# Swapping side chains on a minibinder for a Gulosibacter regulator

The target is a helix-turn-helix transcriptional regulator from Gulosibacter, or possibly one domain of it. The binding site spans a helix rich in charged residues, several largely hydrophobic strands and the loops beside them.

Target sequence: MLIVQPGRGSTVELQEESDLKDAELLEAGISRRTLMHDRRRDHVPTRRSVERLGELGAEFRTVPSLPVRLLVFDRNKAIVSRHREKNDPAALVIRDPDVAMVFARLFDTVWDYATPFEICPDEAESADAVKLSATQQAILEGLSIGMTDEALASRLQMSVRTCRRHISQLFEILGADSRFQAGVLAARRGWL

Starting minibinder, 85 residues: DNVEKVIKYKRELNKLLKEFKKSDDEKRKKIAKKAEKVLKKMLEILKDKDEYESLYDQLLEFQYAFEDGLDDKDIEYLFIYLFVV

In silico complex, binder last:
Amino acid sequence: MLIVQPGRGSTVELQEESDLKDAELLEAGISRRTLMHDRRRDHVPTRRSVERLGELGAEFRTVPSLPVRLLVFDRNKAIVSRHREKNDPAALVIRDPDVAMVFARLFDTVWDYATPFEICPDEAESADAVKLSATQQAILEGLSIGMTDEALASRLQMSVRTCRRHISQLFEILGADSRFQAGVLAARRGWL
Amino acid sequence: DNVEKVIKYKRELNKLLKEFKKSDDEKRKKIAKKAEKVLKKMLEILKDKDEYESLYDQLLEFQYAFEDGLDDKDIEYLFIYLFVV
């Protein structure tokens, strides 16, 4: 089974439920190769999933860009997401084995240049042990909805100076240089 | 709470799929109606929630799988498509 998954990942609970089905398929002898976006490397539920399913023989690689969601089954059937307006999502079921083989060969080409996910398993566990305080989590949530420093400080009943200090500490934890980058990095870690 | 409800419904859909694969055409129609009801409940829980937008869209795609005379292999592939995160 060949998978192109451009999504950001999911919550711990939904990822664990997905992993139960994937483990069932792997134990039944169905091979799996998954292409993900590079940003998934910082997503804790994804790292845990890759470790668990990797022990069962699943292979994961990452790339900097993935345009569509694609699944190829037995190299002779495919399901591809259709690019449409948000209010009309759809998938195309491709039953023509010649068309499915084209997708499989394109997958193989991208796979050969993709970066293996399991470059550093120890780094994945230790790097994600950091937990945010309740104050830091509240600040992160306020930033994600576009609150100003002043509004956030008022909501949290602290001075603007104290609030800005917490924001700076949060940026340091994330390795972020801007609010936008902080939002991206936090989302990758599953903190949003 | 909402996540737990979604997981419960995903498990119910998996049971319906297993029954669908073993069933004749008449029973398959009944199972498809049950699956559609479960999907509508999941869609209602997830509607207008940004954190679930991708799953919501995947569930909408799955909703039509039972209606169009697809074989059991196509529905199984769509079910796998739904659960890959």

All structures and outcomes here are computed rather than measured, so real binding may differ. Each round tests one or two binder swaps against the working design, meaning the best so far.

## Round 1: p.Leu60Met

Q: Where does p.Leu60Met belong: stronger binder, weaker binder or no change?

A: No change is predicted, so leucine stays. Both hydrophobic side chains reach from the binder's third helix to target Pro89.

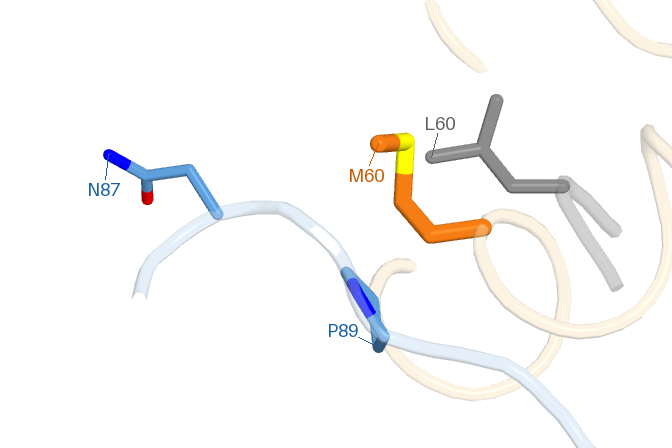
p.Leu60Met near target Asn87 and Pro89, with the old side chain gray, the new one orange and target residues blue. Throughout, dashed lines are the polar contacts of just the one model drawn; only those that persist from model to model count as bonds in the text.

## Round 2: p.Val84His

Q: Were the binder to carry p.Val84His, how would it fare?

A: Likely worse, so valine stays. In the binder's tail, it touches target Ile3 and makes a backbone hydrogen bond to target Arg69. The variant has no reliable pose; the larger, polar ring may fit poorly here.

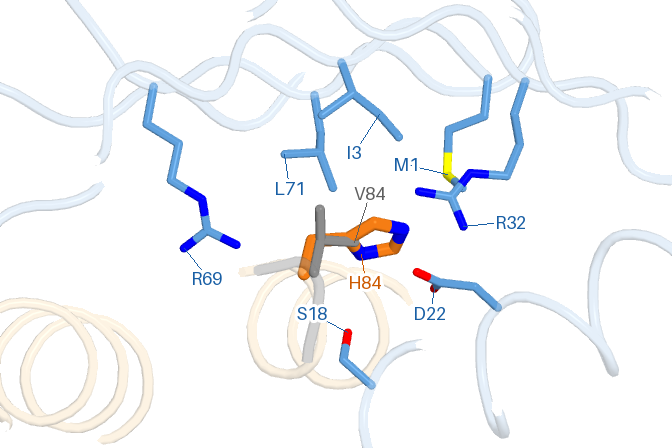
p.Val84His near target Ile3 and Arg69.

## Round 3: p.Val85Arg

Q: Can I order p.Val85Arg without worrying about losing binding?

A: No, predicted binding drops, and the swap is discarded. The binder's terminal valine rests against target Ser10 and Ser18. A long, charged arginine may not suit that spot, though its placement is uncertain.

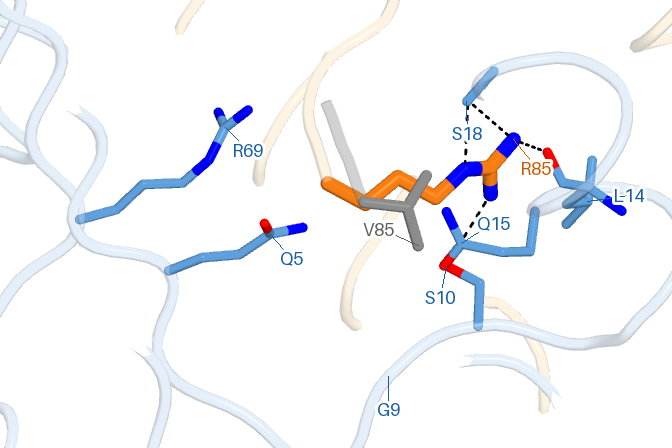
p.Val85Arg near target Ser10, Leu14 and Ser18.

## Round 4: p.Gln58Leu and p.Glu61Asp

Q: Do p.Gln58Leu and p.Glu61Asp leave binding unchanged?

A: No, modelled binding goes down, and neither is kept. On the binder's third helix, Gln58 grazes target Gln5 and Arg69, while Glu61 touches target Ala90 and Ala91 and hydrogen-bonds to the former's backbone. Aspartate may be too short, but with paired swaps and no dependable pose, the cause stays open.

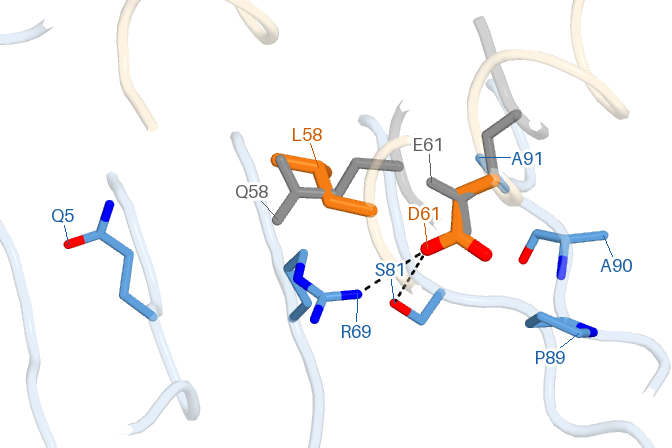
p.Gln58Leu and p.Glu61Asp near target Gln5, Arg69, Ala90 and Ala91.

## Round 5: p.Asp74Tyr and p.Tyr77Asp

Q: True or false: p.Asp74Tyr with p.Tyr77Asp strengthens binding?

A: False; computed binding weakens, and both are dropped. On the binder's fourth helix, Asp74 forms salt bridges with target Lys77 and Arg95, and Tyr77 lies against target Phe73 and Lys77. Exchanging charge and ring plausibly spoils both pairings, although the new arrangement is unresolved.

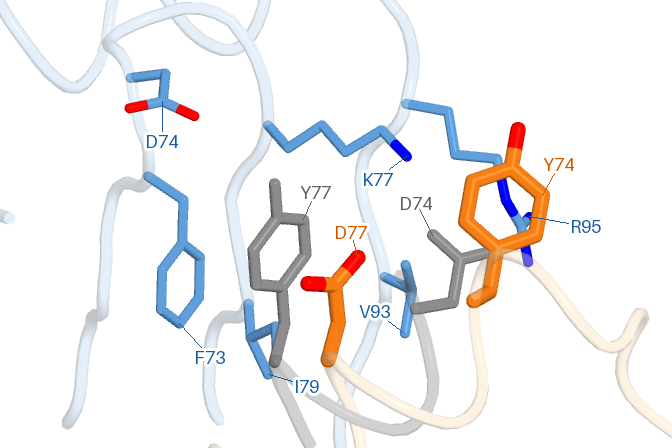
p.Asp74Tyr and p.Tyr77Asp laid onto the earlier pose, near target Phe73, Lys77 and Arg95.

## Round 6: p.Asp57Lys and p.Leu78Tyr

Q: Which bin fits p.Asp57Lys with p.Leu78Tyr: stronger, weaker or no change?

A: No change is expected, and the working design stands. On the third helix, lysine only brushes target Pro89, where aspartate packs. On the fourth, tyrosine keeps leucine's contact with target Ile79 and adds Val93. These effects may be small or may cancel.

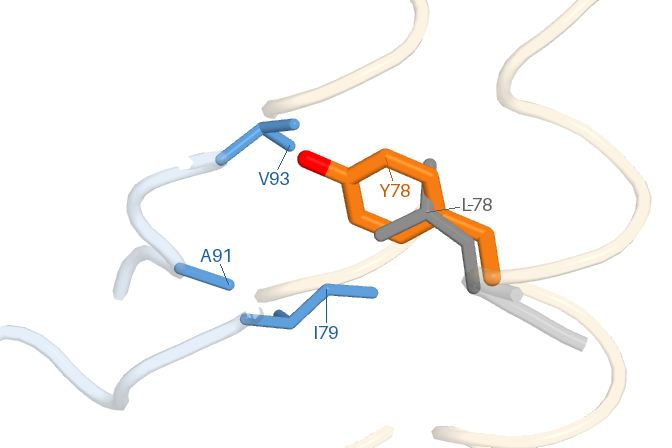
p.Leu78Tyr near target Ile79 and Val93.

## Round 7: p.Ala65Asn and p.Asp71Glu

Q: How would a binder carrying p.Ala65Asn and p.Asp71Glu fare?

A: Likely better, and both join the working design. On the third helix, alanine makes no lasting contact, whereas asparagine reaches target Ala90 and Ala91 and hydrogen-bonds to the latter's backbone. Binder Gln58 and Glu61 also gain hydrogen bonds, to target Arg69 and Ser81 respectively.

Binder loop position 71 has no steady partner before or after. An amide suits exposed backbone, making asparagine the plausible contributor, but neither swap is tested alone.

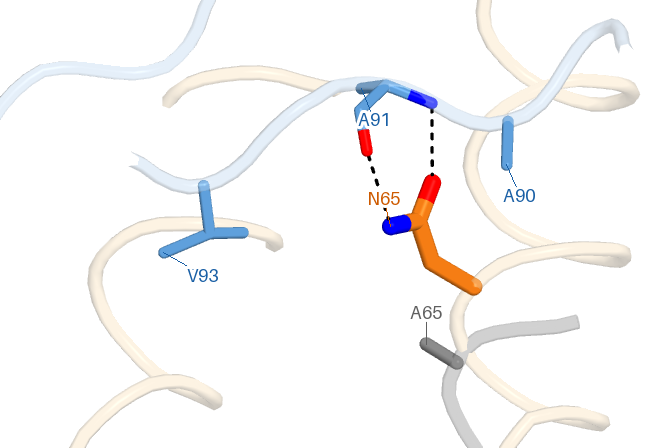
p.Ala65Asn near target Ala90 and Ala91, with the old binder laid onto the new pose.

## Round 8: p.Glu51Val and p.Tyr81Phe

Q: Can I order p.Glu51Val with p.Tyr81Phe without risking binding?

A: No, predicted binding falls sharply, and both are rejected. Binder Glu51, in a loop, skims target Gly9. Binder Tyr81, on the fourth helix, nestles among target Arg69, Leu71, Ile79 and Ala91 and hydrogen-bonds to the backbone of target Ser81. Phenylalanine lacks the hydroxyl for that bond, but no trustworthy pose shows what happens.

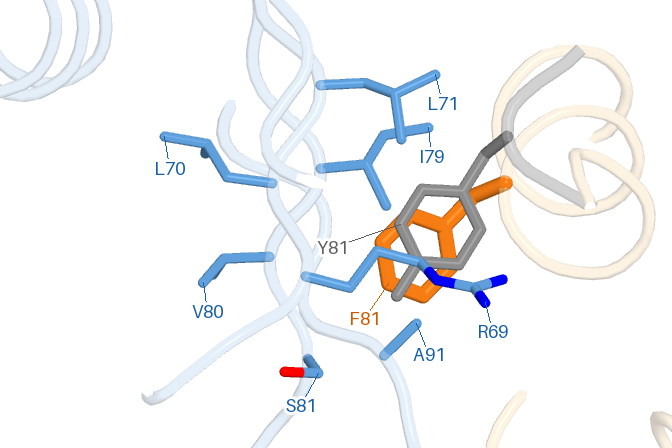
p.Tyr81Phe near target Leu71, Ile79 and Ser81.

## Round 9: p.Tyr81Phe

Q: Does p.Tyr81Phe alone leave binding unchanged?

A: No, computed binding goes down, so tyrosine stays. The ring packing and a backbone hydrogen bond to target Arg69 survive, but the bond to target Ser81 disappears, suggesting that the hydroxyl matters. The steeper fall in round 8 implies that p.Glu51Val adds harm there.

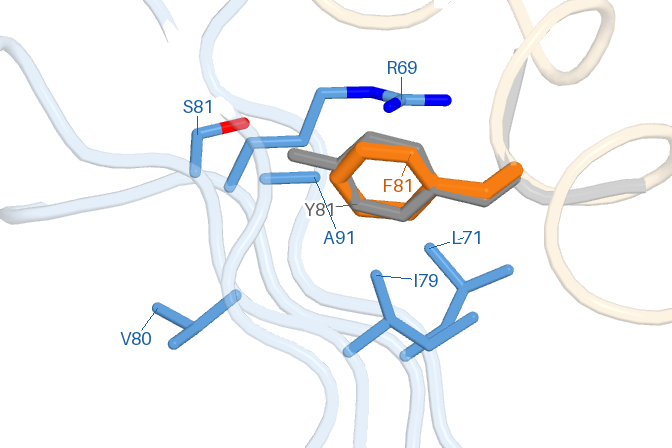
p.Tyr81Phe near target Arg69, Ser81 and Ala91.

## Round 10: p.Lys10Tyr

Q: True or false: p.Lys10Tyr strengthens binding?

A: True, modelled binding improves, and the swap is kept. On the binder's first helix, lysine forms a salt bridge with target Glu17. Tyrosine gives that up, still touches Glu17 and also covers target Leu14. Burying hydrophobic surface may be worth more here than the charge pair.

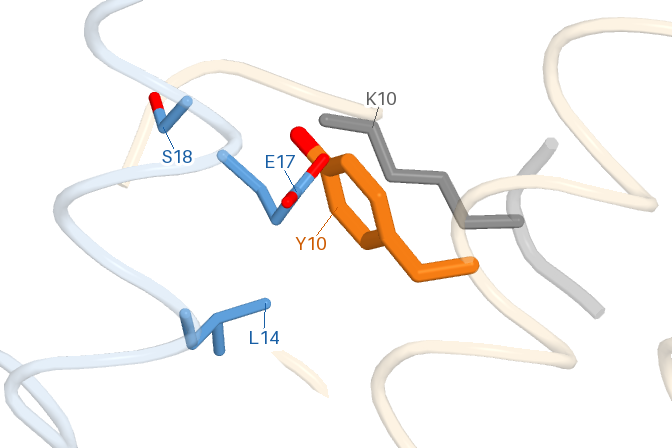
p.Lys10Tyr near target Leu14, Glu17 and Ser18.

## Round 11: p.Val85Leu

Q: How would you sort p.Val85Leu: stronger, weaker or no change?

A: Stronger, the prediction says, so leucine is carried forward. Both residues contact target Leu14 and Ser18, while a backbone hydrogen bond moves from target Ser18 to Arg40. Binder Phe83 also settles against target Glu17 and Ser18. Given the arginine result, the tail seems to welcome modest extra bulk if it is nonpolar.

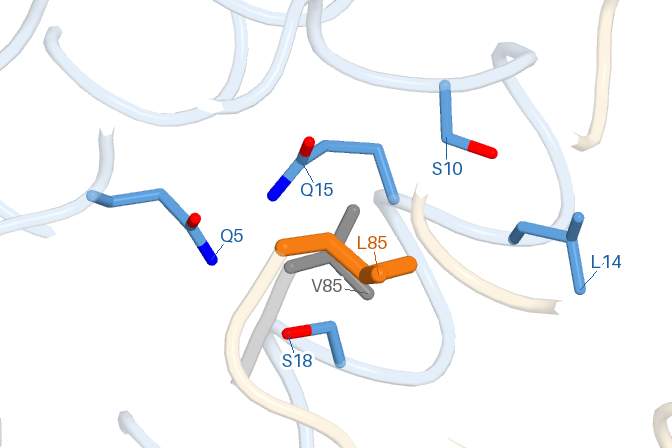
p.Val85Leu near target Leu14 and Ser18.

## Round 12: p.Glu61Ala

Q: With p.Glu61Ala, how would the binder compare with the working design?

A: Likely far worse, so glutamate stays. Alanine keeps contact with target Ala90 but loses Ala91, and binder Tyr64 and Asn65 lose contacts with the same target loop. Glutamate's reach may help seat the third helix, which would also fit the aspartate variant in round 4.

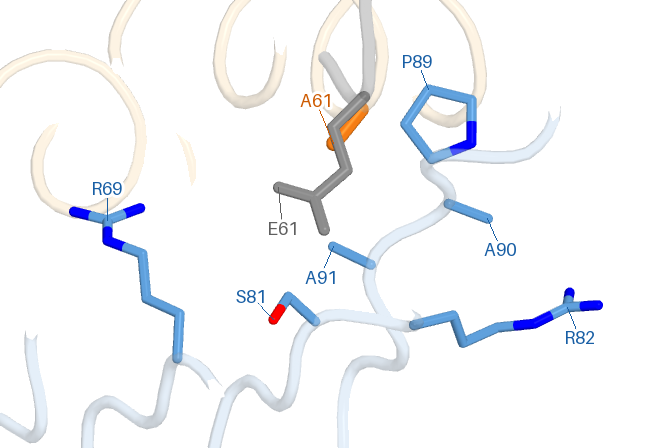
p.Glu61Ala near target Pro89, Ala90 and Ala91.

## Round 13: p.Tyr81Ile

Q: Can I order p.Tyr81Ile without fear of losing binding?

A: No, a large drop is predicted, and tyrosine remains. The variant cannot be placed with confidence. Isoleucine lacks both the ring that covers target Leu71 and Ile79 and the hydroxyl that reaches target Ser81, which may explain why it costs more than phenylalanine.

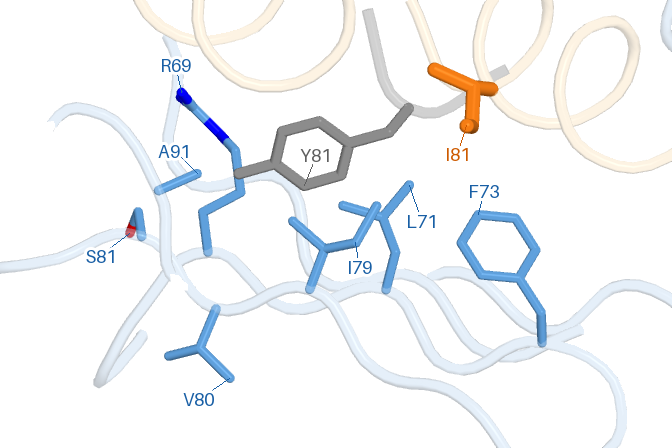
p.Tyr81Ile near target Leu71, Ile79 and Ser81.

## Round 14: p.Val84Thr

Q: Does p.Val84Thr leave binding unchanged?

A: Yes, computed binding is about the same, and valine stays. Threonine preserves the packing against target Ile3 and backbone hydrogen bonds to target Gln5 and Arg69, adding a hydrogen bond to target Lys21. Alongside the histidine result, this suggests that compact shape matters more than polarity.

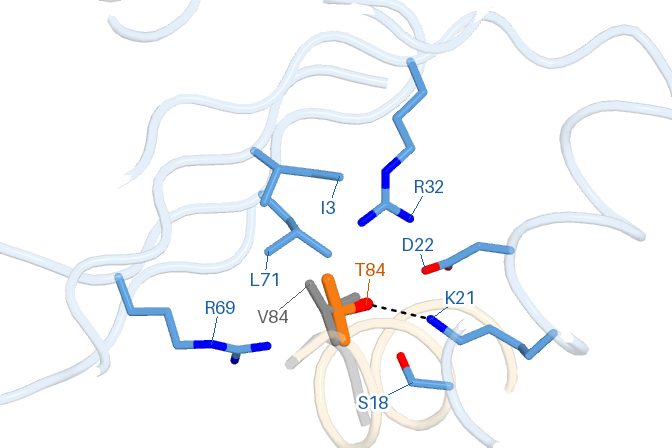
p.Val84Thr near target Ile3, Lys21 and Arg69.

## Round 15: p.Arg11Lys and p.Leu82Phe

Q: True or false: p.Arg11Lys with p.Leu82Phe strengthens binding?

A: False; predicted binding gets much weaker, and neither is adopted. On the first helix, lysine retains arginine's salt bridge to target Glu17. On the fourth, phenylalanine, like leucine, hardly meets the target. Binder Leu55 and Phe83 lose packing against the target helix, but contacts at the swapped positions do not explain so large a loss.

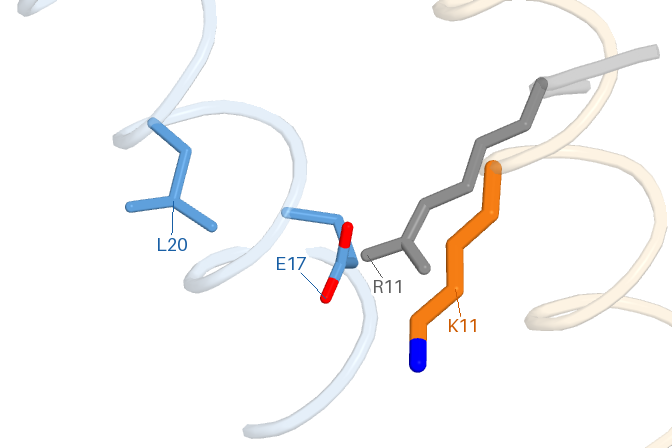
p.Arg11Lys near target Glu17 and Leu20.

## Round 16: p.Ile7Leu

Q: Stronger, weaker or no change: which describes p.Ile7Leu?

A: No change is modelled, so isoleucine stays. This first-helix position keeps touching target Glu17 and trades target Glu13 for Leu14, apparently an even exchange between similar side chains.

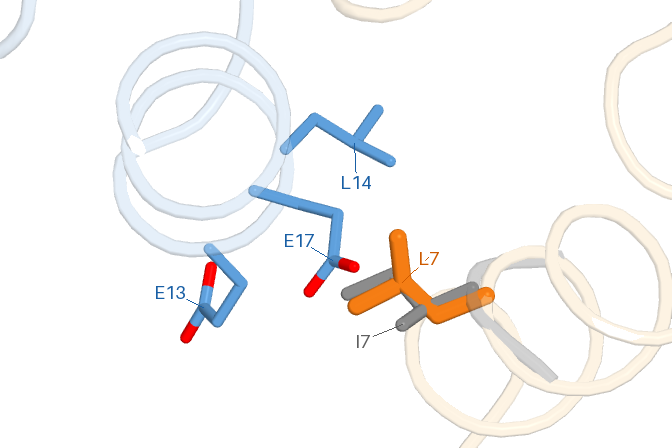
p.Ile7Leu near target Glu13, Leu14 and Glu17.

## Round 17: p.Lys73Glu and p.Phe83Leu

Q: Were the binder to carry p.Lys73Glu and p.Phe83Leu, how would it fare?

A: Likely on par, so neither fourth-helix swap is kept. Glutamate removes a positive charge near target Arg95 but loses packing there and a backbone hydrogen bond to target Lys77. Leucine contacts target Lys21 in place of Glu17 and Ser18. Gains and losses may balance.

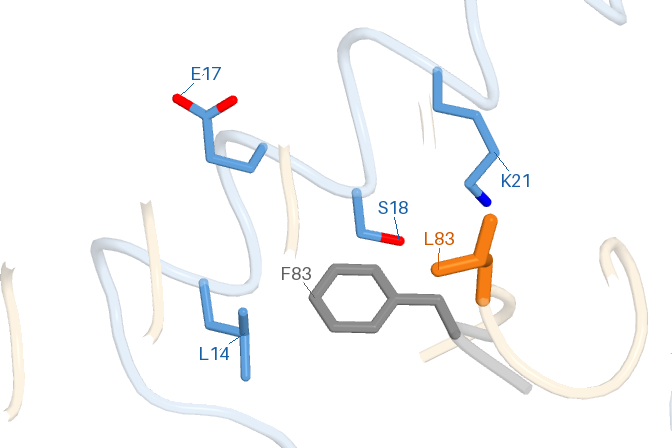
p.Phe83Leu near target Glu17, Ser18 and Lys21.

## Round 18: p.Ala35Thr

Q: Can I order p.Ala35Thr without worrying about binding?

A: Yes, binding is expected to improve, and the swap is kept. Neither residue, on the binder's second helix, steadily touches the target. Elsewhere, binder Ile7 and Tyr10 regain target Leu14 and binder Asn14 hydrogen-bonds to target Lys21, while other contacts lapse. Any effect seems indirect, and the contacts leave its cause unclear.

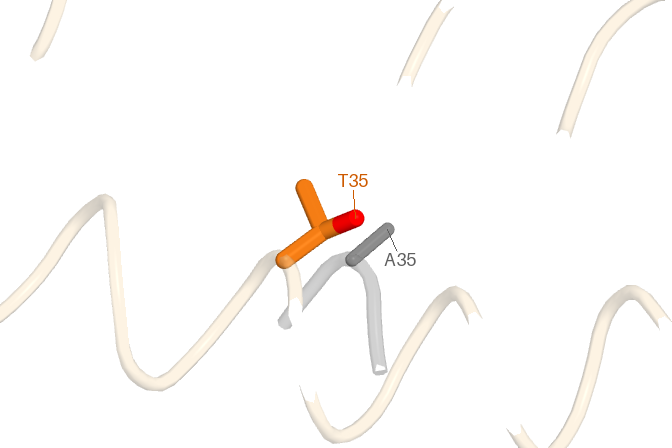
p.Ala35Thr, with no target residue close enough to draw.

## The final design

The best design overall carries p.Lys10Tyr, p.Ala35Thr, p.Ala65Asn, p.Asp71Glu and p.Val85Leu. It is predicted to bind far better than the start, with a confidently modelled interface.

Final sequence: DNVEKVIKYYRELNKLLKEFKKSDDEKRKKIAKKTEKVLKKMLEILKDKDEYESLYDQLLEFQYNFEDGLEDKDIEYLFIYLFVL

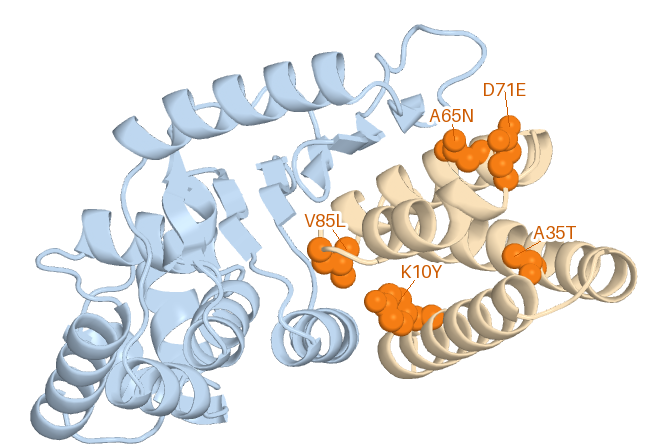
The final complex, with the target pale blue, the binder pale orange and side chains that differ from the start as orange spheres.

## What this target wants from a binder

Over the target's strands, the predictions favor tyrosine at binder position 81, with a ring for hydrophobic packing and a hydroxyl for the backbone of target Ser81. Nearby, they favor keeping binder Asp74 opposite target Lys77 and Arg95, and binder Tyr77 against target Phe73. At the target's Ala90 and Ala91, they prefer polar side chains with enough reach: binder Glu61 and probably Asn65.

Along the target helix, they favor tyrosine at binder position 10 and leucine at 85, next to a compact valine or threonine at 84. Away from the interface, binder Thr35 is preferred for unclear reasons.

The predictions argue against phenylalanine or isoleucine at binder position 81, alanine at 61, histidine at 84 and arginine at 85. They also disfavor exchanging binder residues 74 and 77, combining p.Gln58Leu with p.Glu61Asp, and combining p.Arg11Lys with p.Leu82Phe, however conservative that last pair looks.